Mutating a nanobody against tyrosine phenol-lyase

The target is bacterial tyrosine phenol-lyase: MFLDARRFCPHLKQEEDFPAQALAAAIYVECGVRTMERGIISAGRDIKTGENHHPKLETVRITIPRRVYTYTHMDLVADGIIHLFKHKQDIKGLRFVYEPKQLRFFTARFEQK

The starting nanobody, numbered sequentially rather than by an antibody scheme: QVQLVESGGGLVQTGDSLRLSCAASGRTDGVFLMGWFRQAPGKERELVAAIALDSGRLYYADFAKGRFTISRDNAKNMLYLRMSSLKPEDTAVYYCAAFAFLPEGGSTVLYLYWGQGTQVTVSS

Here is the predicted structure of the unmutated complex.
């Protein structure tokens, strides 16, 4: 199970704002914890029509480095999560700065709206 | 998997107190943060209070400070929210939440679990 970005950021629209990617970026800024989007960006576009697929889930998966998290690190993560919840209305949608035709999940670039 | 079941909601009057309970079960050994959130009709879900399970660090929303107290009973896997001086604007569905780090294939994954919620209605 992953964080559900649609429930966390209901103000962000899947097609327009990329909620799981936006939440992933916000978590990294607040906590320094790298995460992976599992939603509209990673689902990609239909090869024939060029339209985004619309997966049912918009989730964020955390990929933690091999270093083991310590007690102090867990409080830092907790602080960051709480701060994000208090200011979740301030989490902005993203737009592509660069969208390659292939492998966009790994190579696309974004900016805040 | 973590399962959360809230109880203790109901209809009360302005000025009353109410205690919400949340029973946690399942794979709870990775849970590091638990909390209460609320959602009023037409509004977004918002933090009420949270507790970090290892350090005991407490977090409160501004509207909750001085009126609400979060606590837990580790032995029973129970989380509590004592609400006092209740106001009509506290009317909402209250959700228990748990944040857990669990291992999956060489990674550690952050999970957020929600209960089904318990209704609190405060009449004037």
């Amino acid at each position: 199970m992953f964080l559900d970005a649609r429930r966390f950021c209901p103000h962000l629209k899947q097609e327009e704002d990329f909620p799981a990617q936006a939440l992933a970026a916000a978590i990294y800024v607040e906590c320094g914890v790298r995460t992976m989007e599992r939603g509209i960006i990673s689902a990609g576009r239909d090869i024939k029509t060029g339209e985004n697929h619309h997966p049912k889930l918009e989730t964020v998966r955390i990929t933690i480095p091999r270093r083991v998290y310590t007690y102090t690190h867990m409080d830092l993560v907790a602080d960051g999560i709480i701060h994000l919840f208090k200011h979740k209305q301030d989490i902005k949608g993203l737009r592509f700065v660069y969208e390659p035709k292939q492998l966009r999940f790994f190579t696309a670039r974004f900016e805040q709206k | 998997q973590v399962q959360l079941v809230e109880s203790g909601g109901g209809l009360v009057q302005t000025g009353d107190s109410l205690r919400l309970s949340c029973a946690a079960s399942g794979r709870t050994d990775g849970v590091f943060l638990m909390g209460w959130f609320r959602q009023a009709p037409g509004k977004e879900r918002e933090l009420v209070a949270a507790i970090a399970l290892d350090s005991g660090r407490l977090y409160y929303a501004d509207f909750a400070k001085g009126r609400f107290t979060i606590s837990r009973d580790n032995a029973k896997n129970m989380l509590y929210l004592r609400m006092s001086s209740l106001k009509p604007e506290d009317t909402a569905v209250y959700y228990c939440a748990a944040f857990a780090f669990l291992p999956e294939g060489g990674s550690t994954v952050l999970y957020l679990y929600w209960g089904q919620g318990t209704q609190v209605t405060v009449s004037s």

All structures and binding effects here are computed, not measured, and may be mistaken.

Problem 1. The binder's leucine 33 goes to isoleucine and valine 109 to alanine. The starting design has no reliable placement on the target, so their contacts are unknown. What happens?

Solution. The variant ranks higher and becomes the parent sequence. Ile33 rests against the target's helical Ala78, Ile81 and Ile82, and Ala109 against its Phe2 and Arg61. A better nonpolar fit is plausible, but neither mutation can be credited alone.

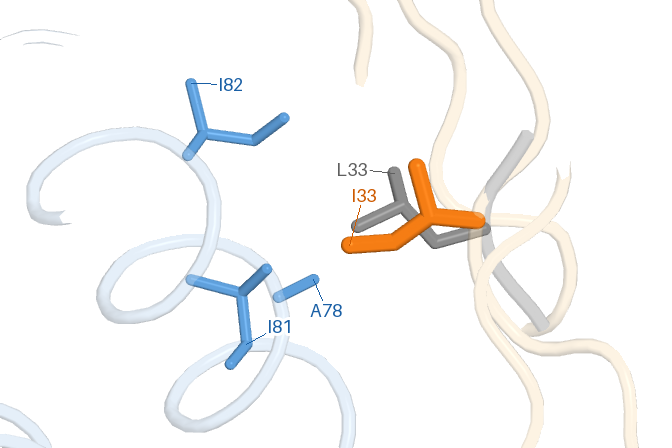
Leucine 33 to isoleucine, with the old side chain gray, the new one orange, and target Ala78, Ile81 and Ile82 blue. In every panel, a dashed line is a polar contact in that particular model; some don't hold up in repeat predictions, and the text doesn't count them.

Problem 2. Binder Phe32 touches target Met74, Val77, Ala78 and Ile81, while binder Asp54 touches Tyr71 and Met74 and forms a salt bridge with Arg66. What follows from changing phenylalanine 32 to glutamate and aspartate 54 to glutamate?

Solution. The design scores far below the parent sequence and has no dependable pose. Putting a charge into the greasy patch around Phe32 is the likeliest cause, since burying a carboxylate strips away its water.

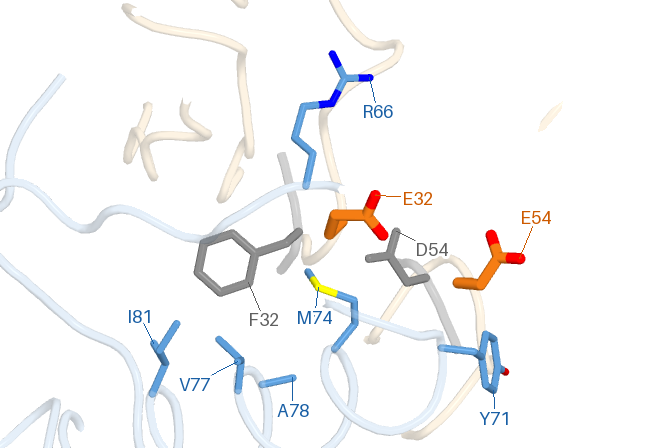
Phenylalanine 32 to glutamate and aspartate 54 to glutamate, with target Arg66, Tyr71, Met74, Val77, Ala78 and Ile81.

Problem 3. Target Asp79 forms a salt bridge with binder Arg57 and hydrogen bonds with binder Tyr59, which also touches target Ile82. How do arginine 57 to lysine and tyrosine 59 to glutamate fare?

Solution. They rank far lower, and the binder's placement becomes uncertain. Lysine keeps the positive charge, so suspicion falls more on glutamate, which replaces a ring with an acid beside Asp79.

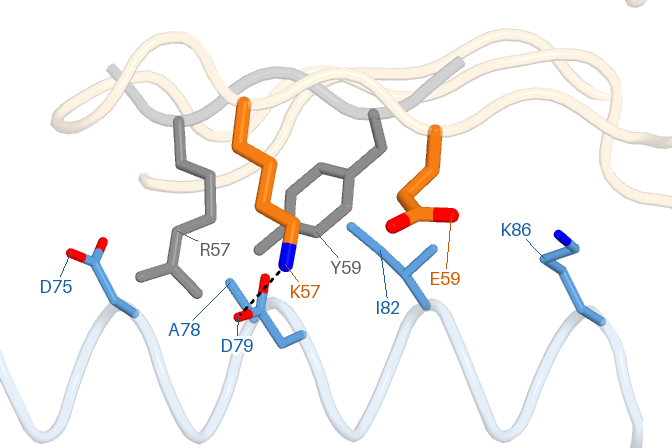
Tyrosine 59 to glutamate and arginine 57 to lysine, near target Asp75, Asp79 and Ile82.

Problem 4. This step changes aspartate 54 to asparagine, neutralizing the partner of target Arg66, and tyrosine 111 to arginine, replacing a ring that lies against target Met1 and Phe2. Where does it rank?

Solution. It ranks about level, and the parent sequence stays. Asn54 keeps only target Tyr71, and Arg111 sits near the similarly charged target Arg61. New contacts, including a backbone hydrogen bond between binder Arg45 and target Lys88, may offset the losses. The Arg66 salt bridge appears dispensable.

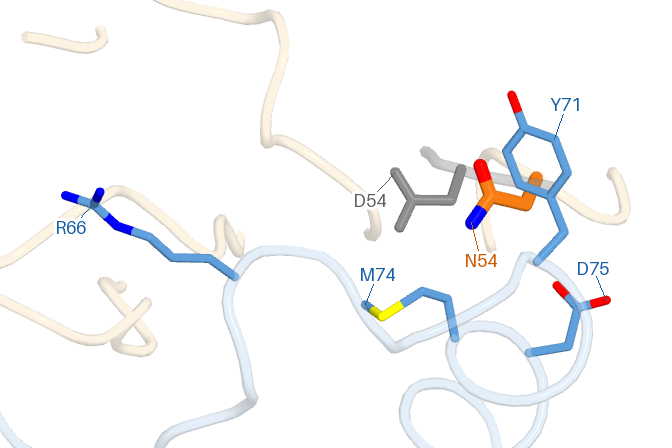
Aspartate 54 to asparagine, with target Arg66, Tyr71, Met74 and Asp75.

Problem 5. Binder Val31 only grazes target Arg66. What does valine 31 to leucine do?

Solution. The modelled interaction gets weaker. Leu31 finds no lasting partner, and despite gains elsewhere, its neighbors Phe32 and Ile33 lose target Ile81 and Ile82, respectively. The larger side chain may disturb how this loop sits on the helix.

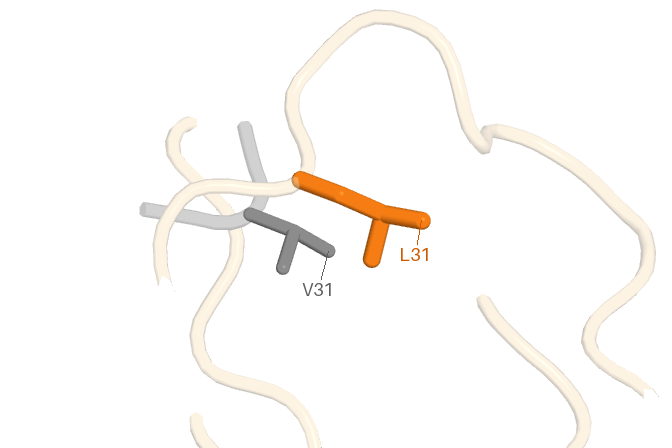
Valine 31 to leucine, with no target residue near enough to draw.

Problem 6. Binder Gly30 brushes target Arg66, and binder Tyr113 brushes target Met1. What comes of glycine 30 to glutamate with tyrosine 113 to tryptophan?

Solution. The variant is predicted to bind more weakly. Neither new side chain holds a contact, and binder Ala109 loses target Arg61 amid other gains and losses. The added bulk seems to rearrange the loops without finding partners of its own.

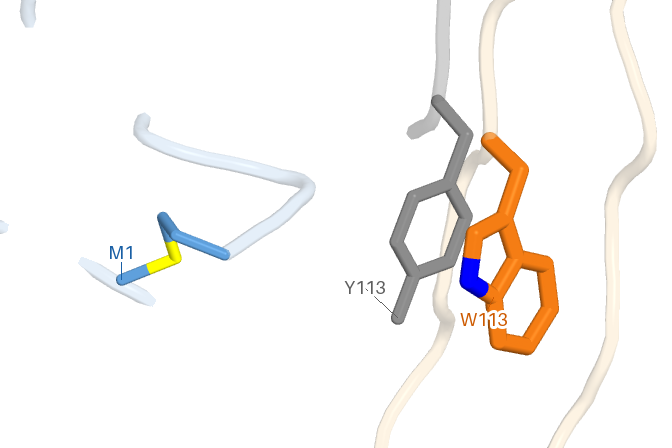
Tyrosine 113 to tryptophan, beside target Met1.

Problem 7. Binder Thr108 leans on target Ile62 and pairs with its backbone. Binder Leu112 pairs with the backbone of target Met1 and touches Leu3. How do threonine 108 to leucine and leucine 112 to serine compare?

Solution. They score below the parent sequence. Both backbone hydrogen bonds survive and Ser112 still touches Leu3, but Leu108 loses the packing against Ile62. That may contribute, as may the more distant loss of binder Tyr59's bond to the target's Asp79 backbone.

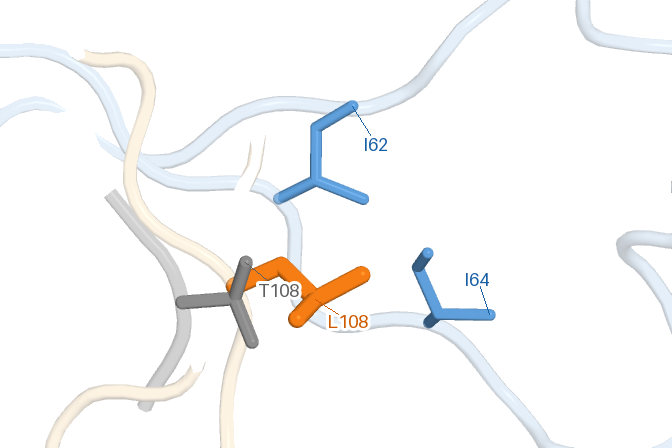
Threonine 108 to leucine, with target Ile62 and Ile64.

Problem 8. Binder Ser107 scarcely reaches target Arg61 and Ile62, while binder Tyr111 covers Met1 and Phe2. What is the effect of serine 107 to leucine with tyrosine 111 to valine?

Solution. The design ranks far lower, with no trustworthy pose. Valine may be too small to replace the ring, or leucine may crowd position 107; this step cannot separate the two.

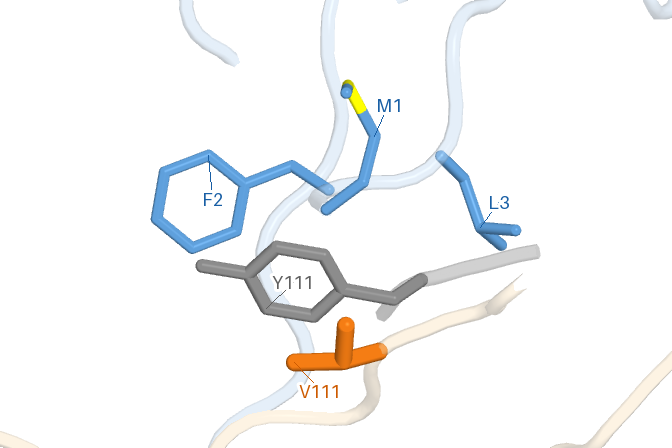
Tyrosine 111 to valine, with target Met1, Phe2 and Leu3.

Problem 9. Here the lightly engaged serine 107 goes to lysine, and leucine 110 to methionine. Leu110 touches target Leu3 and pairs with the backbones of Leu3 and Val60. What is the result?

Solution. The modelled interaction gets much weaker, and no clear binding arrangement emerges. Flexible methionine might unsettle the backbone pairing. However, this step and the previous one both enlarge Ser107, so crowding there is also plausible.

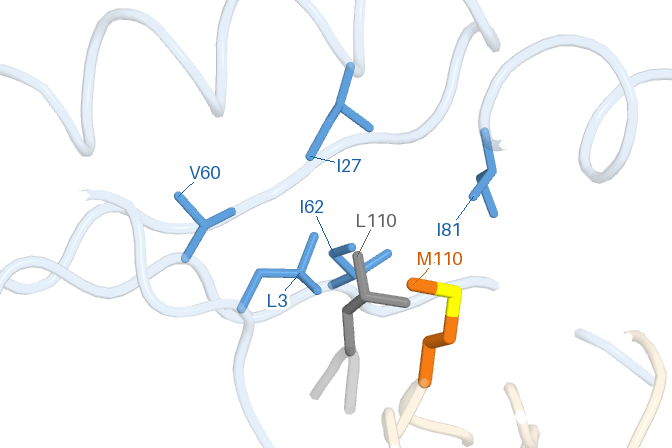
Leucine 110 to methionine, among target Leu3, Ile27, Val60, Ile62 and Ile81.

Problem 10. Binder Arg57 pairs with target Asp79, while binder Glu104 touches target Phe2 and Arg61, with a backbone hydrogen bond to the latter. What about arginine 57 to asparagine with glutamate 104 to glutamine?

Solution. The pair ranks lower. Asn57 hardly reaches Asp79, and Gln104 keeps its packing but loses the hydrogen bond. Each mutation removes a charge opposite to a nearby target charge, which probably costs attraction.

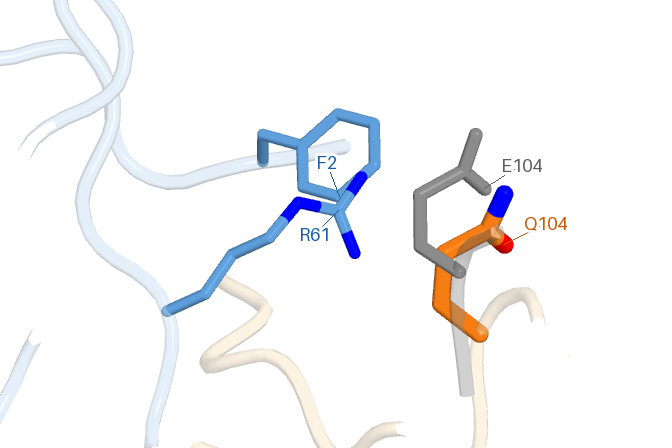
Glutamate 104 to glutamine, with target Phe2 and Arg61.

Problem 11. Two binder residues that hold target Asp79 change together: arginine 57 to tyrosine and tyrosine 59 to aspartate. How does the design respond?

Solution. It scores far below the parent sequence and cannot be placed with confidence. As in step 3, an acid at position 59 probably repels Asp79, and here the positive charge at 57 is gone too.

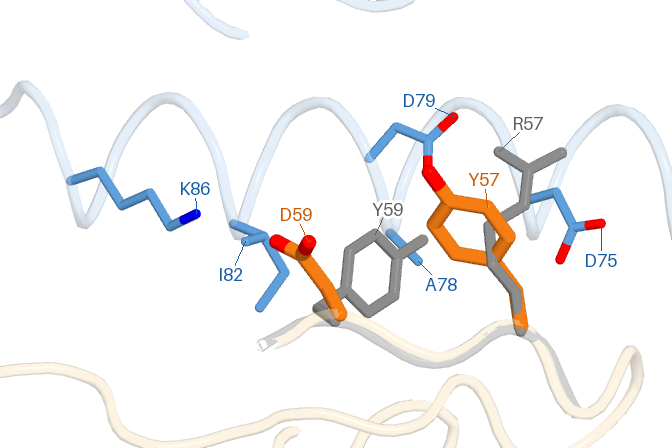
Tyrosine 59 to aspartate and arginine 57 to tyrosine, laid onto the parent's pose near target Asp75, Asp79 and Ile82.

Problem 12. Binder Phe32 and Ile33 together cover target Met74, Val77, Ala78, Ile81 and Ile82. What do phenylalanine 32 to isoleucine and isoleucine 33 to leucine do?

Solution. The variant is predicted to bind far more weakly, and its pose is unresolved. Both replacements are nonpolar, so shape seems to matter. Isoleucine may fail to cover the surface that the phenyl ring spans.

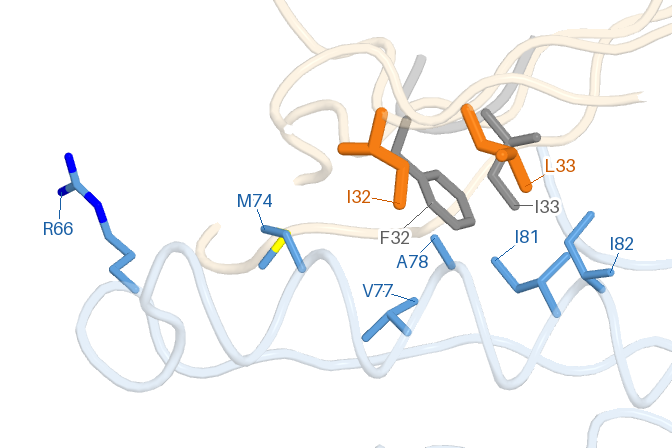
Isoleucine 33 to leucine and phenylalanine 32 to isoleucine, with target Met74, Val77, Ala78, Ile81 and Ile82.

Problem 13. Binder Leu112 touches target Leu3 and pairs with the backbone of Met1. What happens on changing leucine 112 to glutamate?

Solution. The modelled interaction gets stronger, making this the new parent sequence. Glu112 keeps both contacts, forms a salt bridge with target Arg7 and hydrogen bonds to the backbone of target Asp4. These gains apparently outweigh Asp4's nearby negative charge. The pose also shifts: binder Glu44 and Arg45 meet target Pro10 and Arg7, while binder Phe32 and Ile33 leave Ile81 and Asp54 loses its salt bridge.

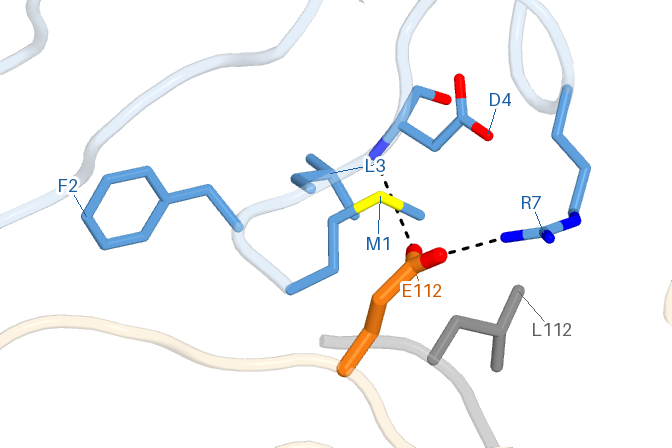
Leucine 112 to glutamate, with target Met1, Phe2, Leu3, Asp4 and Arg7.

Problem 14. Binder Ile33 now touches target Ala78 and Ile82, and binder Asp54 only target Tyr71. Where do isoleucine 33 to leucine and aspartate 54 to glutamate leave the design?

Solution. It scores about the same, so the parent sequence is kept. Leu33 adds target Ile81, and Glu54 stays on Tyr71. Tolerance of both suggests that losing Phe32 drives the drops in steps 2 and 12, although the pose has since moved.

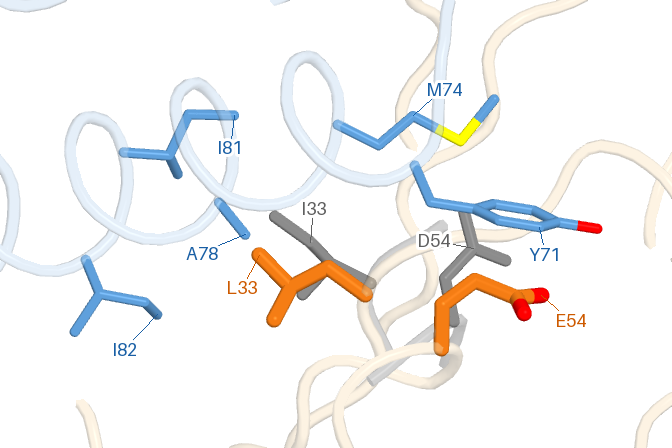
Isoleucine 33 to leucine and aspartate 54 to glutamate, with target Tyr71, Met74, Ala78, Ile81 and Ile82.

Problem 15. Isoleucine 33 to leucine, over target Ala78 and Ile82, now comes with alanine 52 to threonine. Ala52 only skims target Asp75 and Ala78. How does this combination fare?

Solution. It is predicted to bind more tightly and becomes the parent sequence. Both positions keep the same contacts, so these do not explain the gain. Elsewhere, binder Glu44, Leu47 and Phe99 gain packing against target Lys88, Ile82 and Ile81, respectively, while Phe99 leaves Phe85. Threonine may subtly adjust the fit, but it is not tested alone.

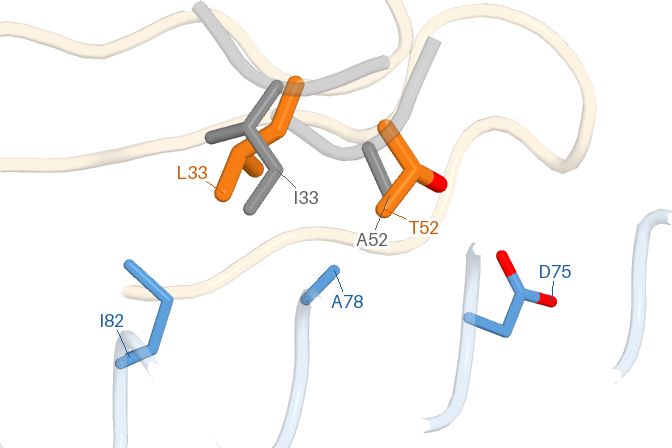
Isoleucine 33 to leucine and alanine 52 to threonine, with target Asp75, Ala78 and Ile82.

Problem 16. Binder Leu102 has no consistent contact with the target. What does leucine 102 to proline do?

Solution. The variant ranks lower. Pro102 just grazes target Arg66, and although other contacts form, binder Glu104 loses its salt bridge to target Arg61 and binder Phe99 loses target Ile81. Proline restricts the backbone and probably reshapes this long loop.

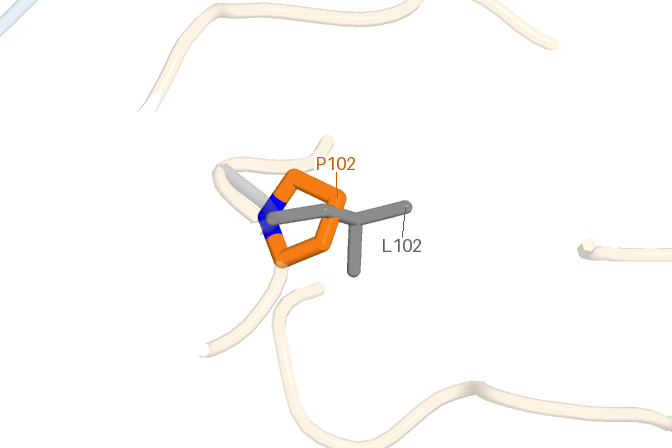
Leucine 102 to proline, with no target residue near enough to draw.

The best design comes from step 15 and ranks far above the start, with a moderately confident predicted interface. It carries alanine 52 to threonine, valine 109 to alanine and leucine 112 to glutamate, with position 33 back at leucine.

Its sequence is: QVQLVESGGGLVQTGDSLRLSCAASGRTDGVFLMGWFRQAPGKERELVAAITLDSGRLYYADFAKGRFTISRDNAKNMLYLRMSSLKPEDTAVYYCAAFAFLPEGGSTALYEYWGQGTQVTVSS

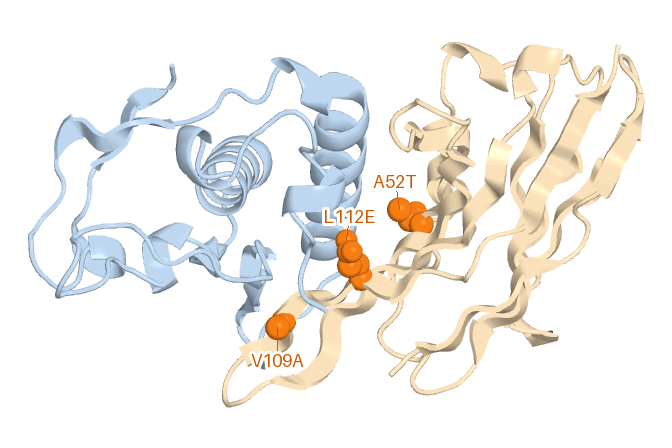
The final complex, with the target pale blue, the binder pale orange and side chains that differ from the start as orange spheres.

The predictions favor a binder that covers the target's nonpolar helix face, from Met74 to Ile82, with phenylalanine at 32 and leucine or isoleucine at 33, supported by Phe99 and Phe101. Beside that face, the target's acidic Asp75 and Asp79 suit arginine at 57 and a hydrogen-bonding tyrosine at 59.

They also favor backbone pairing of binder residues 108, 110 and 112 with target Ile64, Ile62 and Met1. Along this loop, the best design has a small residue at 109, tyrosine at 111, and glutamates at 104 and 112 facing target Arg61 and Arg7.

The changes to avoid are replacing Phe32, putting an acid at 59, removing the charge at 57, and enlarging 107, though each is inferred from paired mutations. Leucine at 31 and proline at 102 each rank lower on their own, suggesting that even residues with little target contact help hold the loops in shape.